# Designing a minibinder for a mycobacterial glutamine amidotransferase

The target is a glutamine amidotransferase class-I family protein from Mycobacterium.

Target sequence: MPTLGTCGGYQHIVLEFARNVLGFKDAEHAEYDPYGSVLFISLLTCSLAGRTMPVNPQPGSLAAQCYGKRRIYENYYCNFGLNETYRPALEAAGLRVTGVDDHEEARVLELADHPYYIATLFVPQSRSIVEEPHPLVTQLLSAAARKRAAQHGQRRAGLRRAIPQ

Starting binder: QSYDDPEVRADIKKRYKKLISGELSPDEIAELANAILQYVRHNNSSSALIKLHSDDPDSDDFNLTLYNRQ

All structures here are computed, and each outcome comes from comparing predicted interfaces rather than from measurement.

## Round 1: A to M at position 48, H to N at position 53

What do these replacements in the binder's strand and following loop do?

Result: The pair is predicted to improve binding and becomes the current lead. M48 keeps alanine's backbone hydrogen bonds to target T6, while its longer side chain adds packing against target T6 and Q125. N53 touches target M1 as histidine did, so position 48 is the likelier contributor.

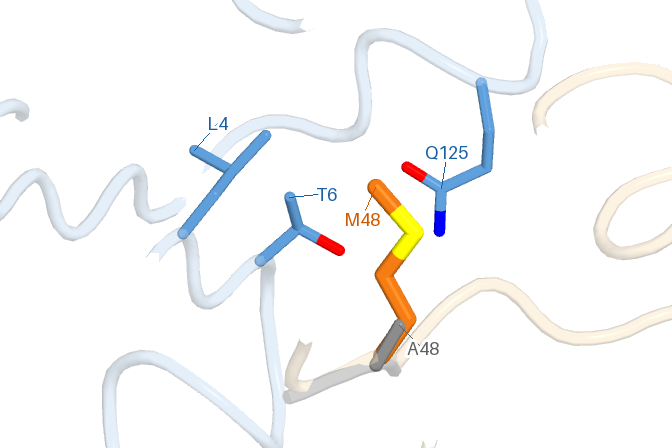
A to M at position 48 near target L4, T6 and Q125, with the old side chain gray, the new one orange and target residues blue. Each close-up shows one of several predicted models, with close polar atoms joined by dashes; the description keeps to bonds found in a majority of the models.

## Round 2: I to L at position 20, L to Q at position 32

How do the binder's first and second helices respond?

Result: The modelled interaction gets weaker. L20 still meets target R148 and also reaches A144, but polar Q32 gives up leucine's contact with target L141, as does binder I29. That hydrophobic patch probably prefers nonpolar partners.

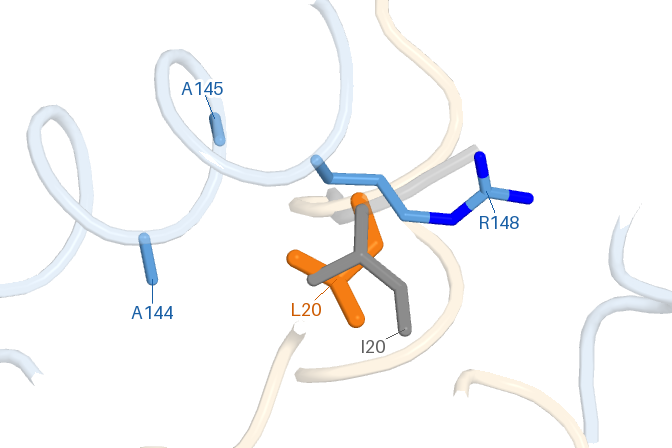
I to L at position 20, with target A144, A145 and R148.

## Round 3: L to I at position 49, D to A at position 56

What follows from an isomer in the strand and one less loop charge?

Result: The design scores level with the current lead, which stays. I49 keeps contact with target H12 and trades I13 for G9, apparently an even exchange. Binder position 56 only grazes target R148 in either form.

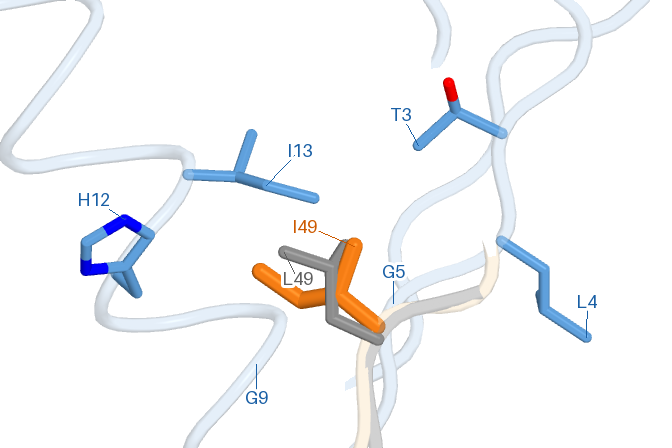
L to I at position 49, with target G9, H12 and I13.

## Round 4: L to I at position 49, L to A at position 52

How much do these strand leucines matter?

Result: Predicted binding is essentially unchanged, and neither replacement is kept. I49 shifts as before. A52 loses target L141 and A144 but retains L140 and the backbone hydrogen bond to P2, suggesting that a large side chain is optional here.

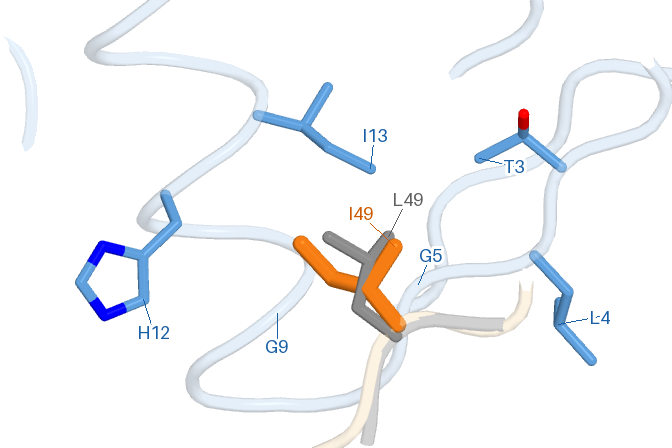
L to I at position 49, with target G9, H12 and I13.

## Round 5: M to H at position 48, D to E at position 55

What about a polar ring in the strand and a longer acid in the loop?

Result: This is a poorer predicted binder. H48 hydrogen bonds to target Q125 but loses methionine's packing on T6 and Q125, which may be the cost. E55 preserves the salt bridge to target K147, though its extra length could also contribute.

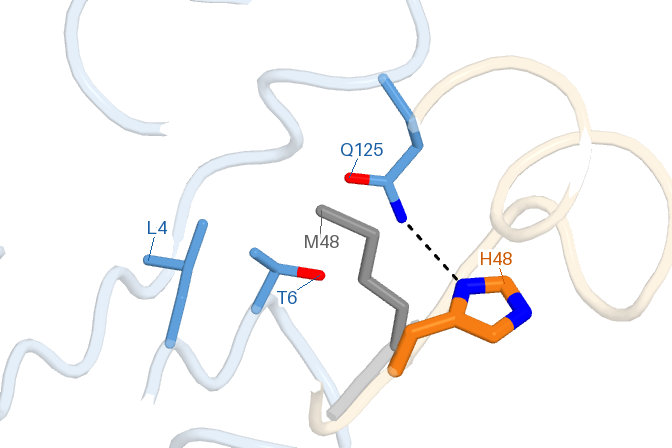
M to H at position 48, with target L4, T6 and Q125.

## Round 6: M to Y at position 48, L to A at position 52

What happens when one strand residue grows and another shrinks?

Result: The design scores above the current lead and replaces it. Y48 packs against target T6 and Q125 like methionine, while A52 retains only its backbone bond to target P2. The contacts show no obvious gain, but alanine's neutral showing in round 4 points tentatively to tyrosine.

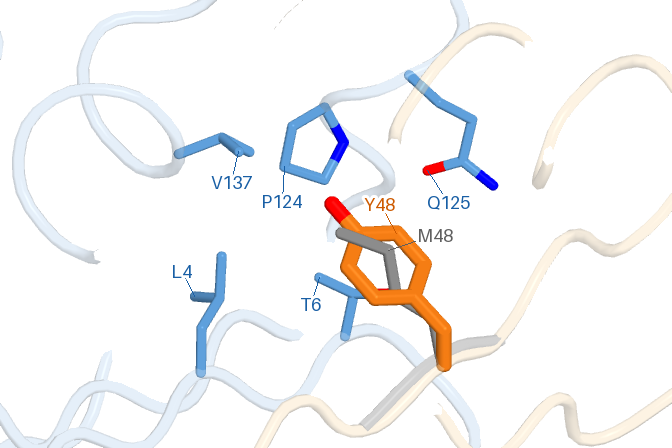
M to Y at position 48, with target T6, Q125 and V137.

## Round 7: A to F at position 33, N to K at position 43

How does the second helix take two larger residues?

Result: The modelled interaction gets much weaker. F33 extends alanine's contact with target V137 to T138 and L141, while position 43 still makes no lasting contact. Binder S45, S47 and Y48 lose contacts although others appear, so the ring may be displacing a closely fitted helix.

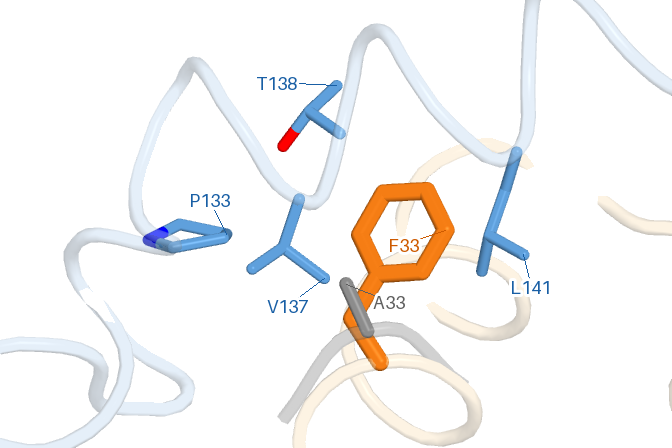
A to F at position 33, with target V137, T138 and L141.

## Round 8: N to Y at position 53, P to Y at position 57

What do tyrosines do in the loop after the strand?

Result: They are predicted to impair binding. Y53 meets target M1 as asparagine did, but Y57 abandons proline's packing on target R148. Binder S54 also loses its hydrogen bond to the target A144 backbone. Proline's rigidity may help position this loop.

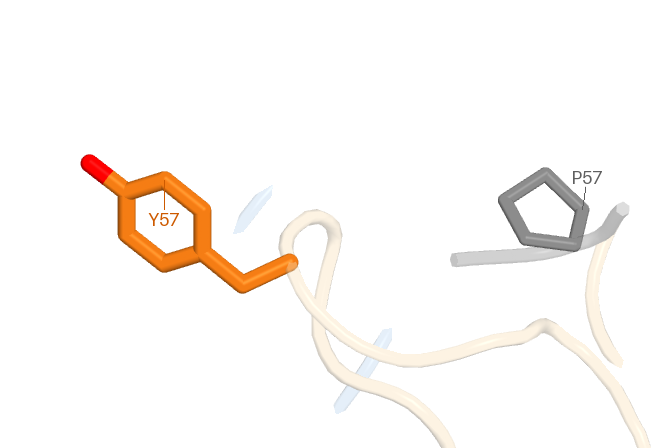
P to Y at position 57, with the old binder laid onto the new pose and no target residue close enough to draw.

## Round 9: N to S at position 34, Y to N at position 67

What comes of shortening residues in the second helix and the tail?

Result: The modelled interaction holds about steady, and the current lead stays. S34 keeps target P133 but loses the hydrogen bond to V130's backbone. N67 gives up target G8, G9 and H12, while binder R69 picks up G8. The lost contacts appear dispensable or replaceable.

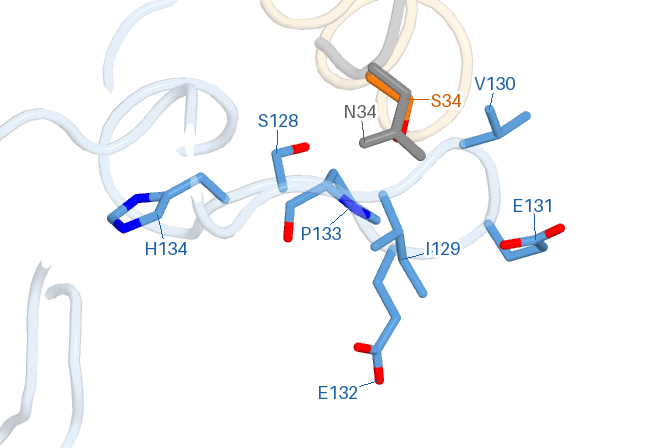
N to S at position 34, with target S128, V130 and P133.

## Round 10: D to Y at position 55, Q to E at position 70

What if the loop loses an acid and the tail gains one?

Result: The design scores far below the current lead. D55 formed a salt bridge with target K147 and a hydrogen bond with Q151, whereas neutral Y55 merely brushes R148 and Q151. Binder position 70 hardly engages either way, making the lost charge pair the main suspect.

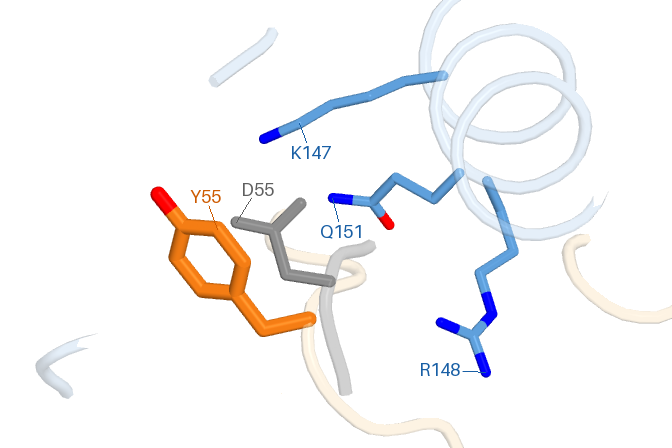
D to Y at position 55, with target K147, R148 and Q151.

## Round 11: R to E at position 41, L to Y at position 49

How does a helix charge reversal combine with a strand aromatic?

Result: Predicted binding weakens. E41 cannot donate the hydrogen bond that arginine made to the target S128 backbone. Y49 adds target T3, G9 and H12 to leucine's I13, but may crowd the site. Either replacement could be responsible.

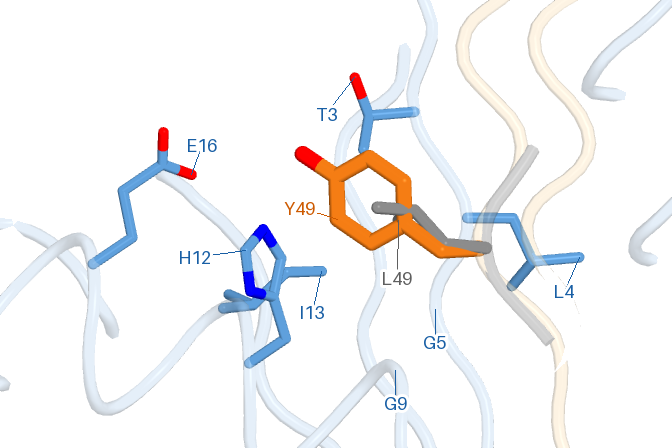
L to Y at position 49, with target T3, G9, H12 and I13.

## Round 12: D to S at position 4, S to V at position 54

What do these two loop replacements change?

Result: The modelled interaction gets stronger, and this becomes the current lead. Binder position 4 remains uninvolved. V54 gives up serine's hydrogen bond to target A144 but packs against A144 and K147, and its backbone bonds to R148. Binder Y16 and I20 also settle onto A144. Valine plausibly suits the nonpolar surface offered by alanine and lysine's carbon chain.

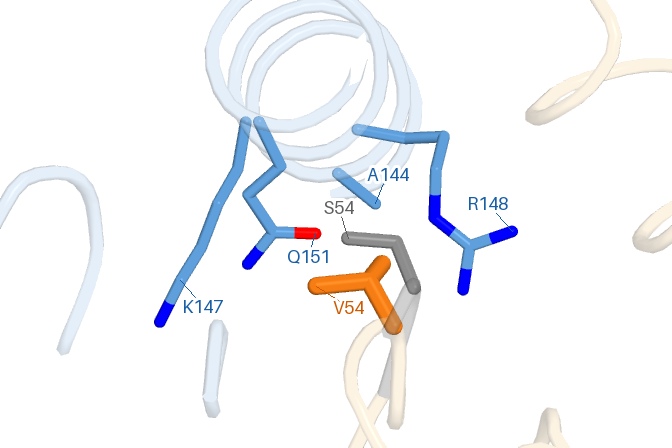
S to V at position 54, with target A144, K147 and R148.

## Round 13: Y to M at position 48, L to I at position 49

How do these previously tried strand residues fare in the current lead?

Result: They make a poorer predicted binder. M48 packs on target T6 and Q125 but lacks the hydrogen bond tyrosine now makes to Q125. I49 trades target I13 for G9 and H12. Since isoleucine seemed neutral earlier, losing tyrosine is the likelier cause.

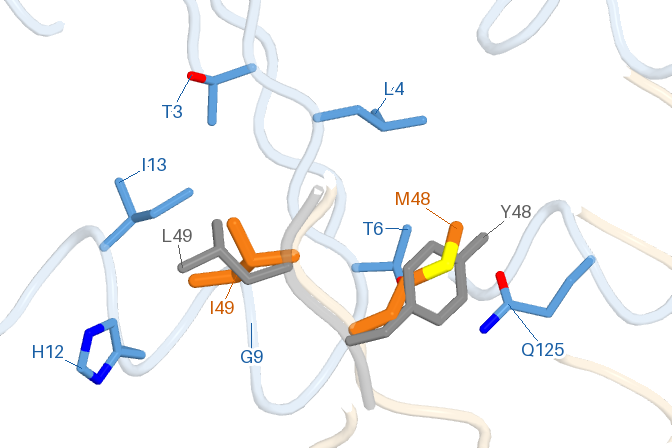
Y to M at position 48 and L to I at position 49, with target T6, G9, H12, I13 and Q125.

## Round 14: N to G at position 44, D to A at position 56

What is the effect of trimming these loop residues?

Result: The design scores below the current lead. Neither position holds a steady target contact before or after, so direct contacts offer no explanation. Binder Y16 and I20 do lose target A144, and glycine may loosen the approach to the strand.

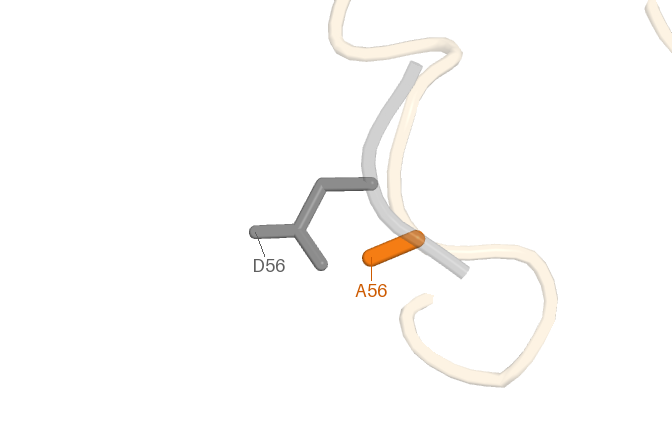
D to A at position 56, with no target residue close enough to draw.

## Round 15: Y to Q at position 16, S to I at position 46

What happens with a more polar first helix and a more hydrophobic loop?

Result: The pair is predicted to impair binding severely. Q16 loses tyrosine's packing on target A144. I46 keeps serine's contacts with target T6, Y77 and V123. The missing ring or a cramped isoleucine could be involved, but the contacts hardly explain so large a drop.

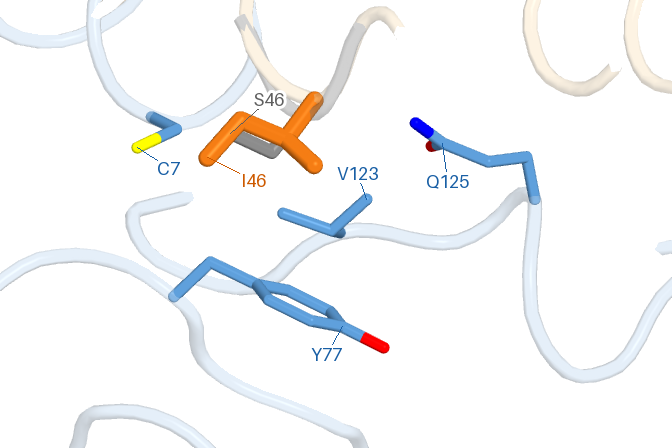
S to I at position 46, with target Y77, V123 and Q125.

## Round 16: L to Y at position 49, D to A at position 55

How does a larger strand residue pair with a smaller loop residue?

Result: The modelled interaction gets weaker. Y49 spreads from target I13 onto T3 and H12, while A55 forfeits the salt bridge to target K147. Both positions featured in earlier declines, so the blame cannot be divided.

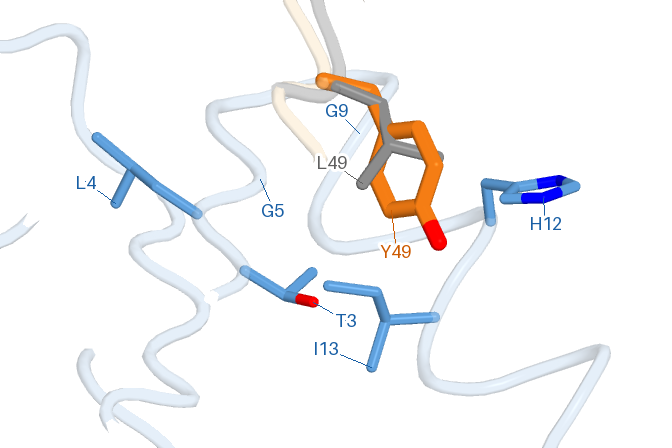
L to Y at position 49, with target T3, H12 and I13.

## Round 17: I to F at position 50, D to N at position 55

What do a ring in the strand and an amide in the loop bring?

Result: The design scores below the current lead. F50 keeps the backbone pairing with target L4 but moves its side-chain contact from L140 to L4. N55 hydrogen bonds to target Q151 in place of the K147 salt bridge. As it resembles aspartate in shape, the charge may be what matters.

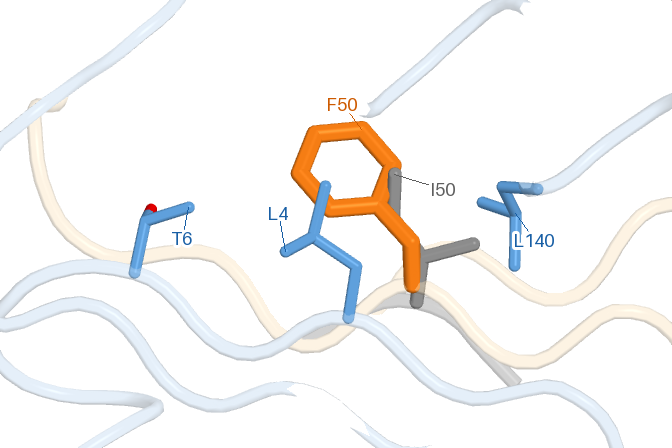
I to F at position 50, with target L4, T6 and L140.

## Round 18: Y to F at position 48, I to E at position 50

What follows from removing a hydroxyl and adding a charge along the strand?

Result: This is a much poorer predicted binder. F48 and E50 scarcely reach the target, losing the backbone pairing with T6 and L4 along with their side-chain contacts. A charge facing hydrophobic target L140 probably unseats the strand, although the missing hydroxyl may contribute.

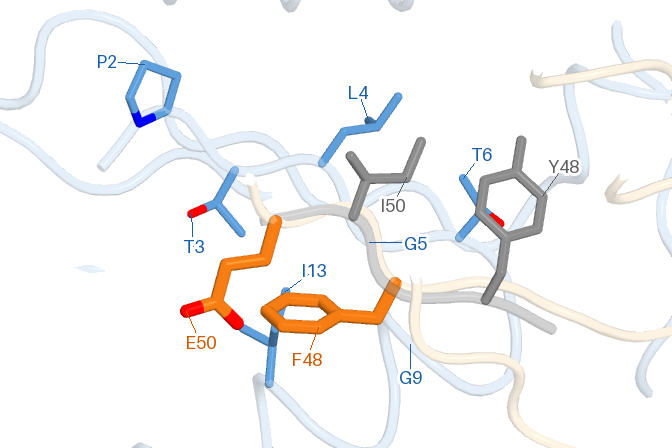
Y to F at position 48 and I to E at position 50, with target L4, G5 and T6.

## What the predictions favor

The best design is the one from round 12, which scores far above the start and has a confidently predicted interface. It carries S4, Y48, A52, N53 and V54.

Final binder: QSYSDPEVRADIKKRYKKLISGELSPDEIAELANAILQYVRHNNSSSYLIKANVDDPDSDDFNLTLYNRQ

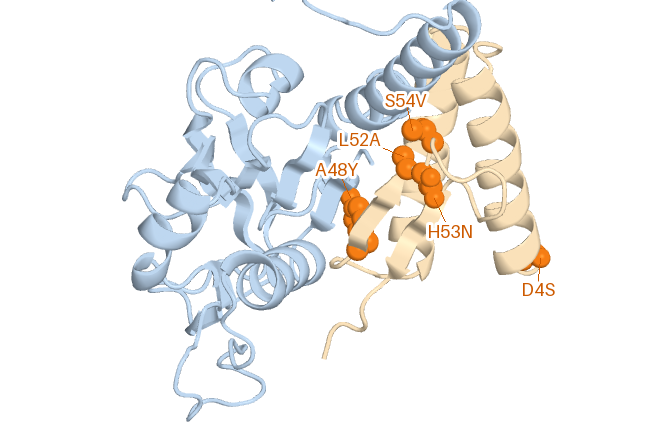
The final complex, with the target pale blue, the binder pale orange and side chains that differ from the start as orange spheres.

Replacements always came in pairs, so individual preferences are inferences. The predictions favor a binder strand whose positions 48, 50 and 52 pair through their backbone with target T6, L4 and P2. Position 48 does best with tyrosine, which both packs on target T6 and hydrogen bonds to Q125. Position 50 suits isoleucine against target L140, position 49 takes leucine or probably isoleucine, and alanine suffices at 52.

In the following loop, the predictions favor a compact hydrophobic V54 against target A144 and K147, with D55 supplying the salt bridge to K147. Every design that replaced this aspartate scored lower, even with glutamate.

The helices supply a largely nonpolar face: binder L19, I29, L32 and I36 meet target L141, Y16 and I20 meet A144, and a small A33 sits against V137. Binder S46, N44, R41 and P57 are also worth keeping.

The replacements to avoid are a charge at binder position 50, polar substitutes at 16 and 32, and aromatic rings at 33, 49, 50, 55 and 57. Several of those rings touch more of the target, yet the designs carrying them are poorer predicted binders.